Side-chain replacements in a nanobody against Death-on-curing protein

The target was the Death-on-curing protein of Companilactobacillus.

Target sequence: MKNMENKLEKLTYDQIVAIHLAINDSEEITFSEKRLQSNVEFLNQFDNLNVYLTHLFCTIICDDIFAKDNIQTAIVAMDFFLRRNGYCLDLANKEEHKTIMDLVKTIQDSRELKKTELNYIQSRLADCVHPYSD

Starting nanobody, numbered sequentially rather than by an antibody scheme: QVQLVESGGGSAQPGGSLRLSCAVSGSLGFGISMGWFRQAPGKQRELVARIFTGTGLTNYADSVKGRFTISRDNGWNTVYLQSNSLKPEDSAVYYCNVADIDTPGGSLYQYWGQGTQVTVSS

The predicted pose of the binder on its target:
Amino acid sequence: MKNMENKLEKLTYDQIVAIHLAINDSEEITFSEKRLQSNVEFLNQFDNLNVYLTHLFCTIICDDIFAKDNIQTAIVAMDFFLRRNGYCLDLANKEEHKTIMDLVKTIQDSRELKKTELNYIQSRLADCVHPYSD
Amino acid sequence: QVQLVESGGGSAQPGGSLRLSCAVSGSLGFGISMGWFRQAPGKQRELVARIFTGTGLTNYADSVKGRFTISRDNGWNTVYLQSNSLKPEDSAVYYCNVADIDTPGGSLYQYWGQGTQVTVSS
Repeated sequence: MKNMENKLEKLTYDQIVAIHLAINDSEEITFSEKRLQSNVEFLNQFDNLNVYLTHLFCTIICDDIFAKDNIQTAIVAMDFFLRRNGYCLDLANKEEHKTIMDLVKTIQDSRELKKTELNYIQSRLADCVHPYSD
Repeated sequence: QVQLVESGGGSAQPGGSLRLSCAVSGSLGFGISMGWFRQAPGKQRELVARIFTGTGLTNYADSVKGRFTISRDNGWNTVYLQSNSLKPEDSAVYYCNVADIDTPGGSLYQYWGQGTQVTVSS
């Protein structure tokens, strides 16, 4: 991994769509292209890994970008982002899997996430992030 | 060039088992998932099982849930499908699949094996 100035490898619009296509086996997917583009532009302002990860997770779930499979898309997108930056998730670990799914419920139960909730989500996600190793 | 070679297909009796293997070689970009699809005559190819590379999350078709198990080796060179309690409706050509995302472009590429026949006698 080469990061000369601690730059994050951020996700592009096309990468998020590709992740969803890899999850959804339908040739025909429905999503809001305008909302996804706006969310990608919003995410591009964040340069801290944990902050970016948190907003990536929350925006895919909260904004219903895709017609279905938003939860799985968000989880795989987080993993894709983390692996490009030297980290990973381990959802085979039952406690971490439960933590992630509890956060999904928290996000879905709140239409608008306040700073306190985002800080909580960020802290809990950070507990599930591990250095990538074989 | 990515190459996928399936093995382990063949004939089985109802209630029997087969273990399918897929050896993956070549250079992948950023691998997303490995899995198995199947196609019976006159039907569309359908997902059987998939495992996502980083997280280890799995997806199964409802028709095989509880009977089939997907797994992989630690090196991501081989993906397996343990197919138990086989039924005649499981008869199909089984294809190994790898999904990869090109970086930085973000294009989804899918790679397919040539297929291996599974036949469960009626």

All structures and binding outcomes described here were computed, not measured.

Trial 1. The I32M+G54V variant was compared with the working design, initially the starting nanobody, and its predicted binding was far worse. Ile32 in CDR1 had rested against target Phe80, while Gly54 in CDR2 had grazed target Asp79, Arg83 and Leu89. The variant could not be placed reliably. Methionine may have fitted the aromatic ring less well, or branched valine may have crowded the space left by glycine.

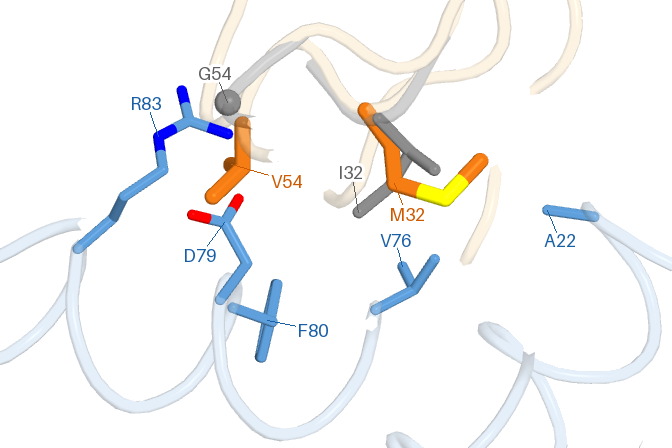
I32M+G54V overlaid on the earlier pose near target Phe80, Asp79 and Arg83, with old side chains gray, new ones orange and target residues blue. These views use one predicted model apiece and draw its polar contacts as dashes; some don't hold up in repeat predictions, and the text doesn't count them.

Trial 2. G106V+L108M gave a large predicted regression from the working design. In CDR3, Gly106 had skimmed target Asp14, Gln15 and Ala18, and Leu108 had lain against target Ala18, Leu21 and Ala22. No dependable binding geometry emerged. This helical surface may have left little room for valine, or suited compact leucine better than flexible methionine.

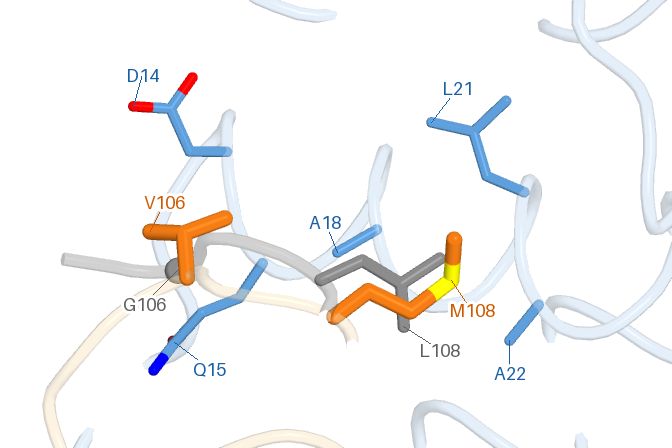
G106V+L108M beside target Asp14, Gln15, Ala18, Leu21 and Ala22.

Trial 3. Judged against the working design, G54D+T103S conferred diminished predicted binding. Asp54 formed a salt bridge with target Arg83, but Ser103 in CDR3 only brushed target Gln15 and Arg84, whereas threonine had packed against Arg84. Binder Leu57 lost target Leu91, although binder Thr55 gained a backbone hydrogen bond to it. The lost packing, or a negative charge close to target Asp79, may have outweighed the gains.

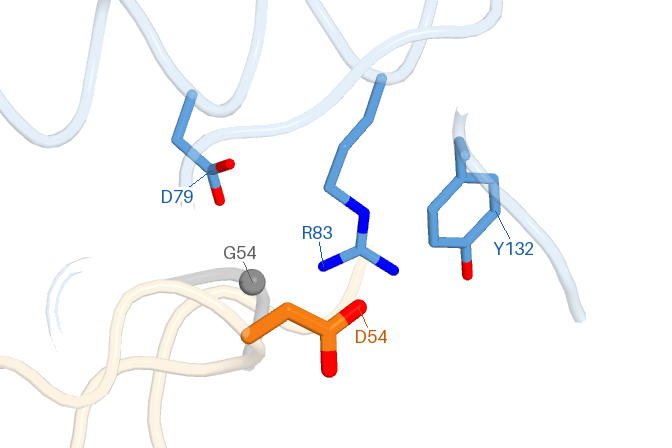
G54D with target Asp79, Arg83 and Tyr132.

Trial 4. For R50I+L108I, the computed verdict was a severely impaired binder. Arg50 in CDR2 had formed a salt bridge with target Asp25 and hydrogen bonds to the backbone of target Ala22 and Ile23, none of which an isoleucine side chain can supply. Ile108 also changed the branching of the side chain facing target Leu21 and Ala22. The variant's position on the target was uncertain, and either replacement could have been responsible.

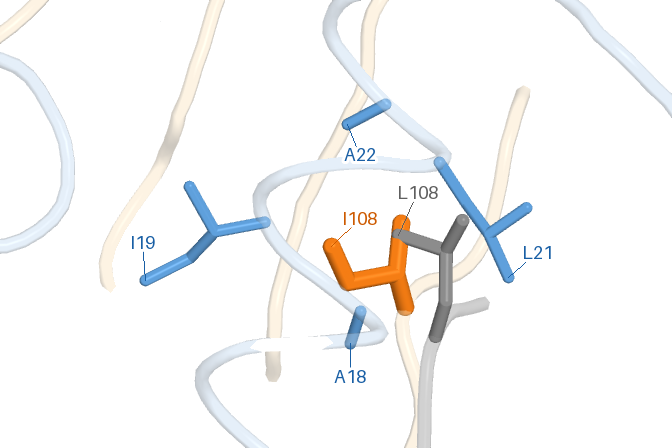
L108I beside target Ala18, Ile19, Leu21 and Ala22.

Trial 5. The G29L+F30N variant was predicted to bind better and became the working design. Gly29 in CDR1 had made no stable contact, whereas Leu29 leaned on target Arg84 and hydrogen-bonded through its backbone to target Arg83. Phe30 had covered target Phe80, Arg83 and Arg84; Asn30 instead formed a hydrogen bond to Arg84. Binder Leu57 also reached target Ile75. Moving the nonpolar bulk along the loop apparently suited these arginines, which offer both aliphatic stems and hydrogen-bond donors.

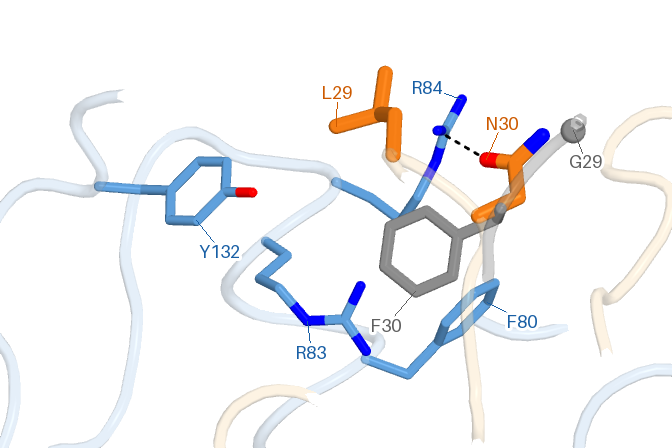
G29L+F30N with target Phe80, Arg83, Arg84 and Tyr132.

Trial 6. I101W+L108R represented a steep regression in modelled binding. Ile101 in CDR3 had nestled among target Gln15, Ala18, Ile19 and Phe80, with binder Leu108 against target Leu21 and Ala22. No credible pose was obtained. Tryptophan may have been too large for the first site, and arginine brought a charge to the nonpolar second one.

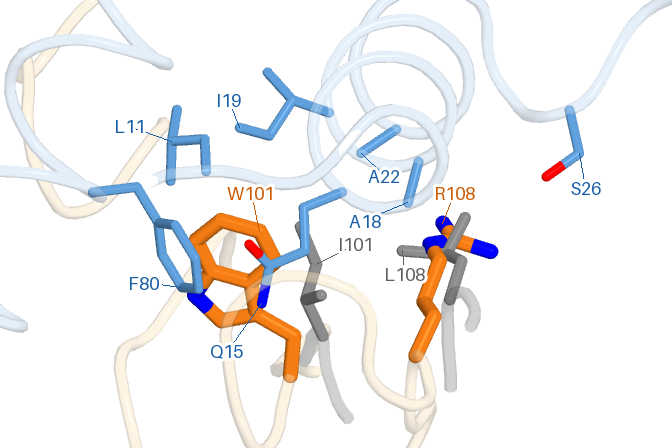
I101W+L108R overlaid on the earlier pose near target Gln15, Ala18, Ile19, Ala22 and Phe80.

Trial 7. Relative to the working design, S107D+L108R conferred greatly diminished predicted binding. Neither serine nor aspartate at binder position 107 engaged the target consistently. Arg108 retained leucine's contact with target Leu21 but not that with target Ala22. Every variant that replaced Leu108 had fared poorly, suggesting a close fit for leucine, although each also carried a second replacement.

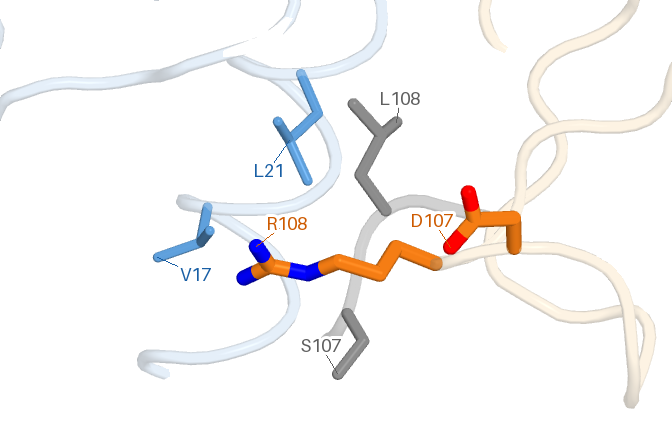
S107D+L108R near target Val17 and Leu21, with the old binder overlaid on the new pose.

Trial 8. The verdict predicted for G31Q+T55V was an improved binder, and both replacements were carried forward. Gln31 kept the backbone hydrogen bond that glycine had made to target Arg83. Val55, like threonine, sat against target Asp79 and Leu91, and framework Leu47 of the binder newly met target Asp25. These largely unchanged contacts did not explain the gain. Exchanging a hydroxyl for a methyl beside target Leu91 may have helped, as may a less flexible CDR1.

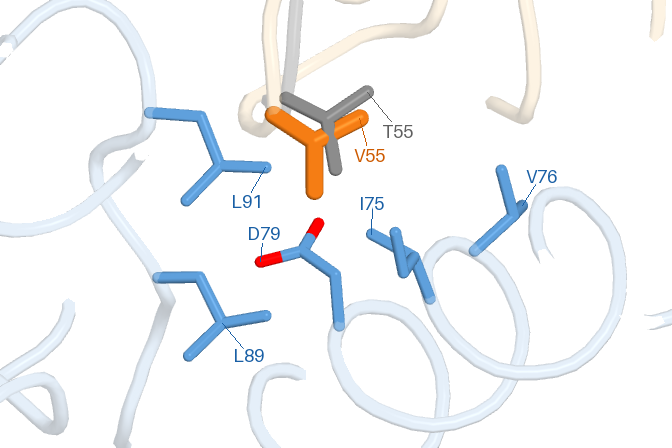
T55V among target Ile75, Val76, Asp79, Leu89 and Leu91.

Trial 9. When L28K+G54N was assessed, its computed binding was better, and it became the working design. Lys28 preserved leucine's backbone hydrogen bond to target Arg83 and added one to target Asp134, which binder Ser27 now also bonded. Where glycine had made only glancing contact, Asn54 packed against and hydrogen-bonded to target Asp79, and paired its backbone with that of target Leu91.

Binder Val55 gained target Ile75, binder Leu57 moved from target Ile75 and Leu91 to Gln72, and binder Leu29 left target Arg84. Unlike valine or a charged aspartate, asparagine can donate a side-chain hydrogen bond to a carboxylate, which plausibly suited position 54. Its contribution could not be separated from that of Lys28.

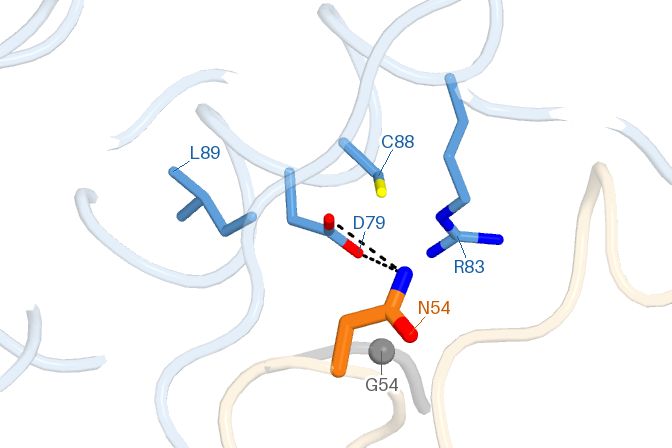
G54N with target Asp79, Arg83, Cys88 and Leu89.

Trial 10. V55I+G106S was a marked predicted regression from the working design. Ile55 kept target Asp79, exchanged valine's packing with target Ile75 and Leu91 for Leu89, and formed backbone hydrogen bonds with target Leu91 and Ala92. Ser106 pressed against target Asp14 and Gln15, which glycine had only skimmed. However, binder Ser27 and Lys28 lost their bonds to target Asp134, and binder Asn54 lost its bond to target Asp79. Added bulk at either site may have pushed these polar partners out of alignment.

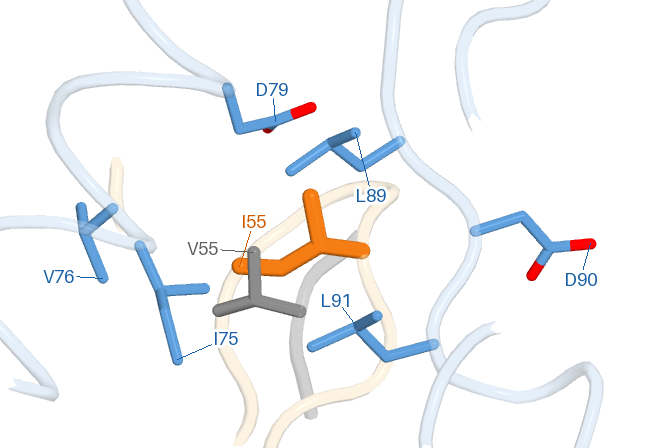
V55I among target Ile75, Asp79, Leu89 and Leu91.

Trial 11. Judged against the working design, L57I+A99K conferred essentially no change in predicted binding and was not retained. Ile57 contacted target Gln72 as leucine had. Ala99 in CDR3 had lacked a steady partner, whereas Lys99 reached target Ala22 and formed a salt bridge with target Asp25. Binder Leu29 and Thr103 gained contacts with target Arg84 and Phe80, respectively, but binder Arg50 lost its bond to the target Ala22 backbone. The lysine may simply have competed for a site that Arg50 already served.

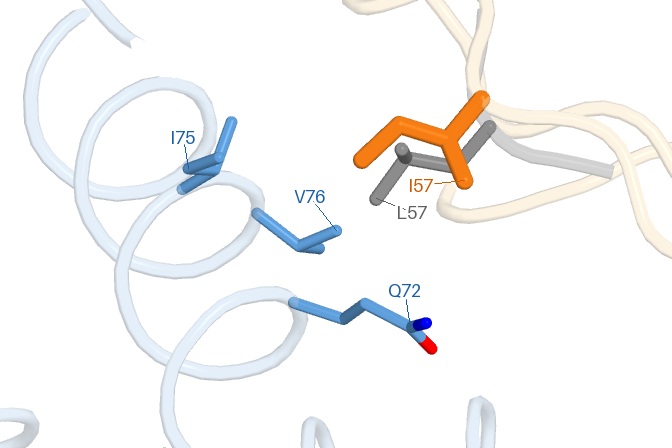
L57I beside target Gln72, Ile75 and Val76.

Trial 12. For N30Y+N54W, the modelled verdict was a greatly impaired binder. Tyr30 gave up asparagine's hydrogen bond to target Arg84, bonding instead to target Asp79 and lying against target Phe80 and Arg83. Trp54 rested on target Arg83, without asparagine's links to target Asp79 and Leu91. The pose shifted: binder Thr103 gained a backbone bond to target Gln15, but binder Ser27 and Lys28 lost their hydrogen bonds to the target. The large rings probably could not be accommodated together in the previous arrangement.

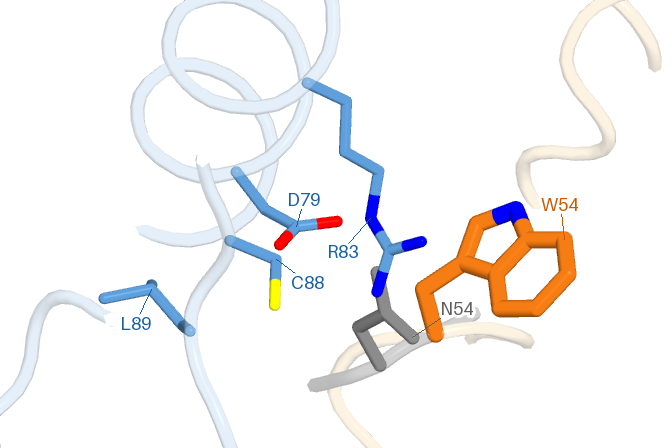
N54W with target Asp79, Arg83, Cys88 and Leu89.

Trial 13. The I32D+N59Y variant was compared with the working design, and its expected binding was much worse. Ile32 had covered target Val76 and Phe80, while Asn59 in CDR2 had only lightly touched target Ile23. The variant had no well-defined placement. Burying a carboxylate against a nonpolar patch is costly, and the earlier methionine variant was also consistent with a preference for isoleucine here. Crowding by Tyr59 could not be excluded.

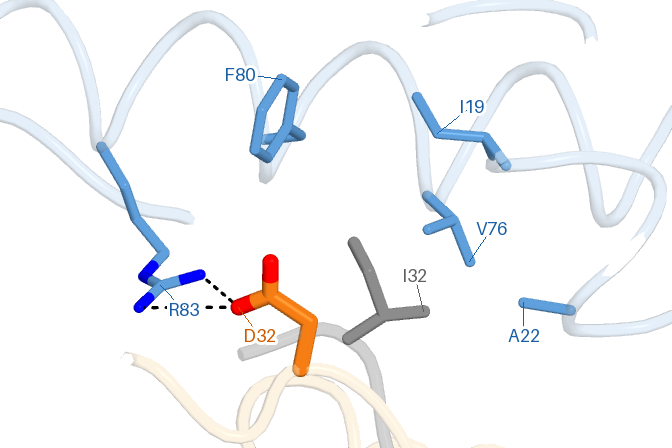
I32D near target Ile19, Ala22, Val76, Phe80 and Arg83.

Trial 14. R50Y+V55A produced a large regression in computed binding. Tyrosine could not reproduce the salt bridge from Arg50 to target Asp25, and put its bond to the target Ala22 backbone at risk. Alanine lacked the branches with which Val55 had contacted target Ile75, Asp79 and Leu91. No trustworthy pose resulted, so the loss of charge and the loss of packing could not be weighed separately.

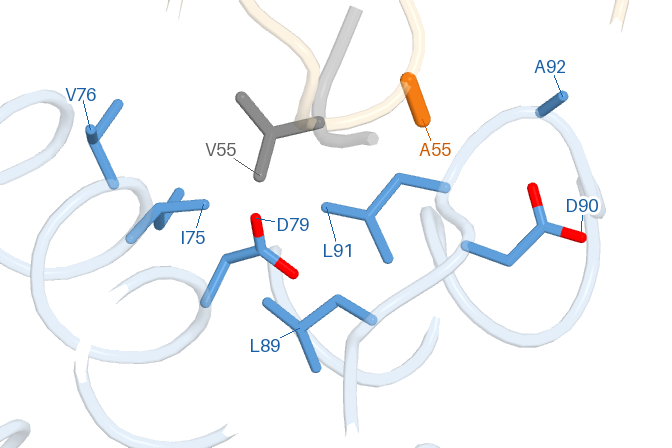
V55A overlaid on the earlier pose near target Ile75, Asp79, Leu89 and Leu91.

Trial 15. Set against the working design, K28V+L29F conferred sharply diminished predicted binding. Val28 only grazed target Arg83, forfeiting lysine's backbone bonds to it and to target Asp134. Phe29 kept leucine's backbone bond to target Arg83 and its packing against target Arg83 and Tyr132, and added target Arg84. Binder Ser27 lost target Asp134, and binder Ile32 lost target Val76. Since both leucine and lysine at position 28 had supported the Arg83 bond, valine's branching next to the backbone may have distorted the loop, though the larger Phe29 could also have done so.

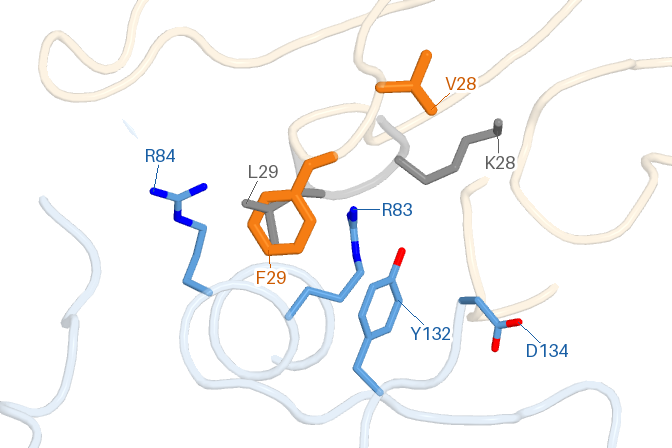
K28V+L29F with target Arg83, Arg84, Tyr132 and Asp134.

The best design overall was that of trial 9, carrying L28K+G29L+F30N+G31Q+G54N+T55V. It was predicted to bind far better than the starting nanobody, and its interface was modelled with confidence.

Final nanobody: QVQLVESGGGSAQPGGSLRLSCAVSGSKLNQISMGWFRQAPGKQRELVARIFTNVGLTNYADSVKGRFTISRDNGWNTVYLQSNSLKPEDSAVYYCNVADIDTPGGSLYQYWGQGTQVTVSS

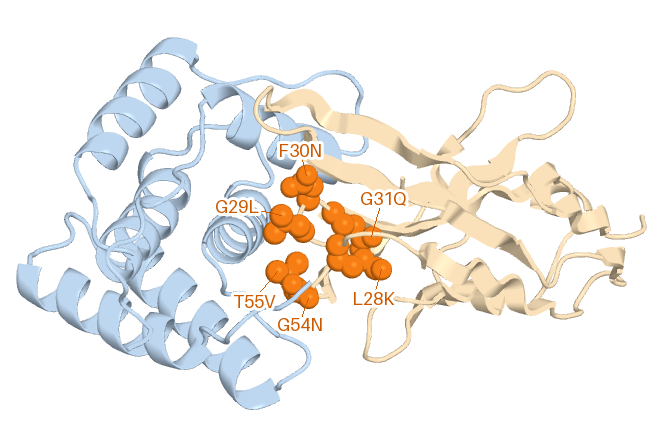
The final complex, with the target pale blue, the binder pale orange and side chains that differ from the start shown as orange spheres.

Because replacements were made in pairs, preferences at single positions remained inferences. The predictions favored a CDR1 that hydrogen-bonded to target Arg83, Arg84 and Asp134 through the backbone of Lys28, Leu29 and Gln31 and through small polar Ser27 and Asn30. In CDR2 they favored positively charged Arg50 opposite target Asp25, a neutral amide at position 54 beside target Asp79, and a small nonpolar branch, valine, at position 55 against target Ile75 and Leu91.

The target's nonpolar helical surface was best served by medium-sized aliphatic residues: binder Ile32 against Val76 and Phe80, binder Ile101 against Ala18, Ile19 and Phe80, and binder Leu108 against Leu21 and Ala22. Binder Phe52, which was never varied, covered target Ala22, Ile23 and Val76.

The predictions disfavored variants that replaced binder Arg50, placed a charge at position 32 or 108, introduced large rings at 30, 54 or 101, resized Val55 or enlarged Gly106. Those that added a salt bridge while giving up existing packing or hydrogen bonds showed no predicted benefit.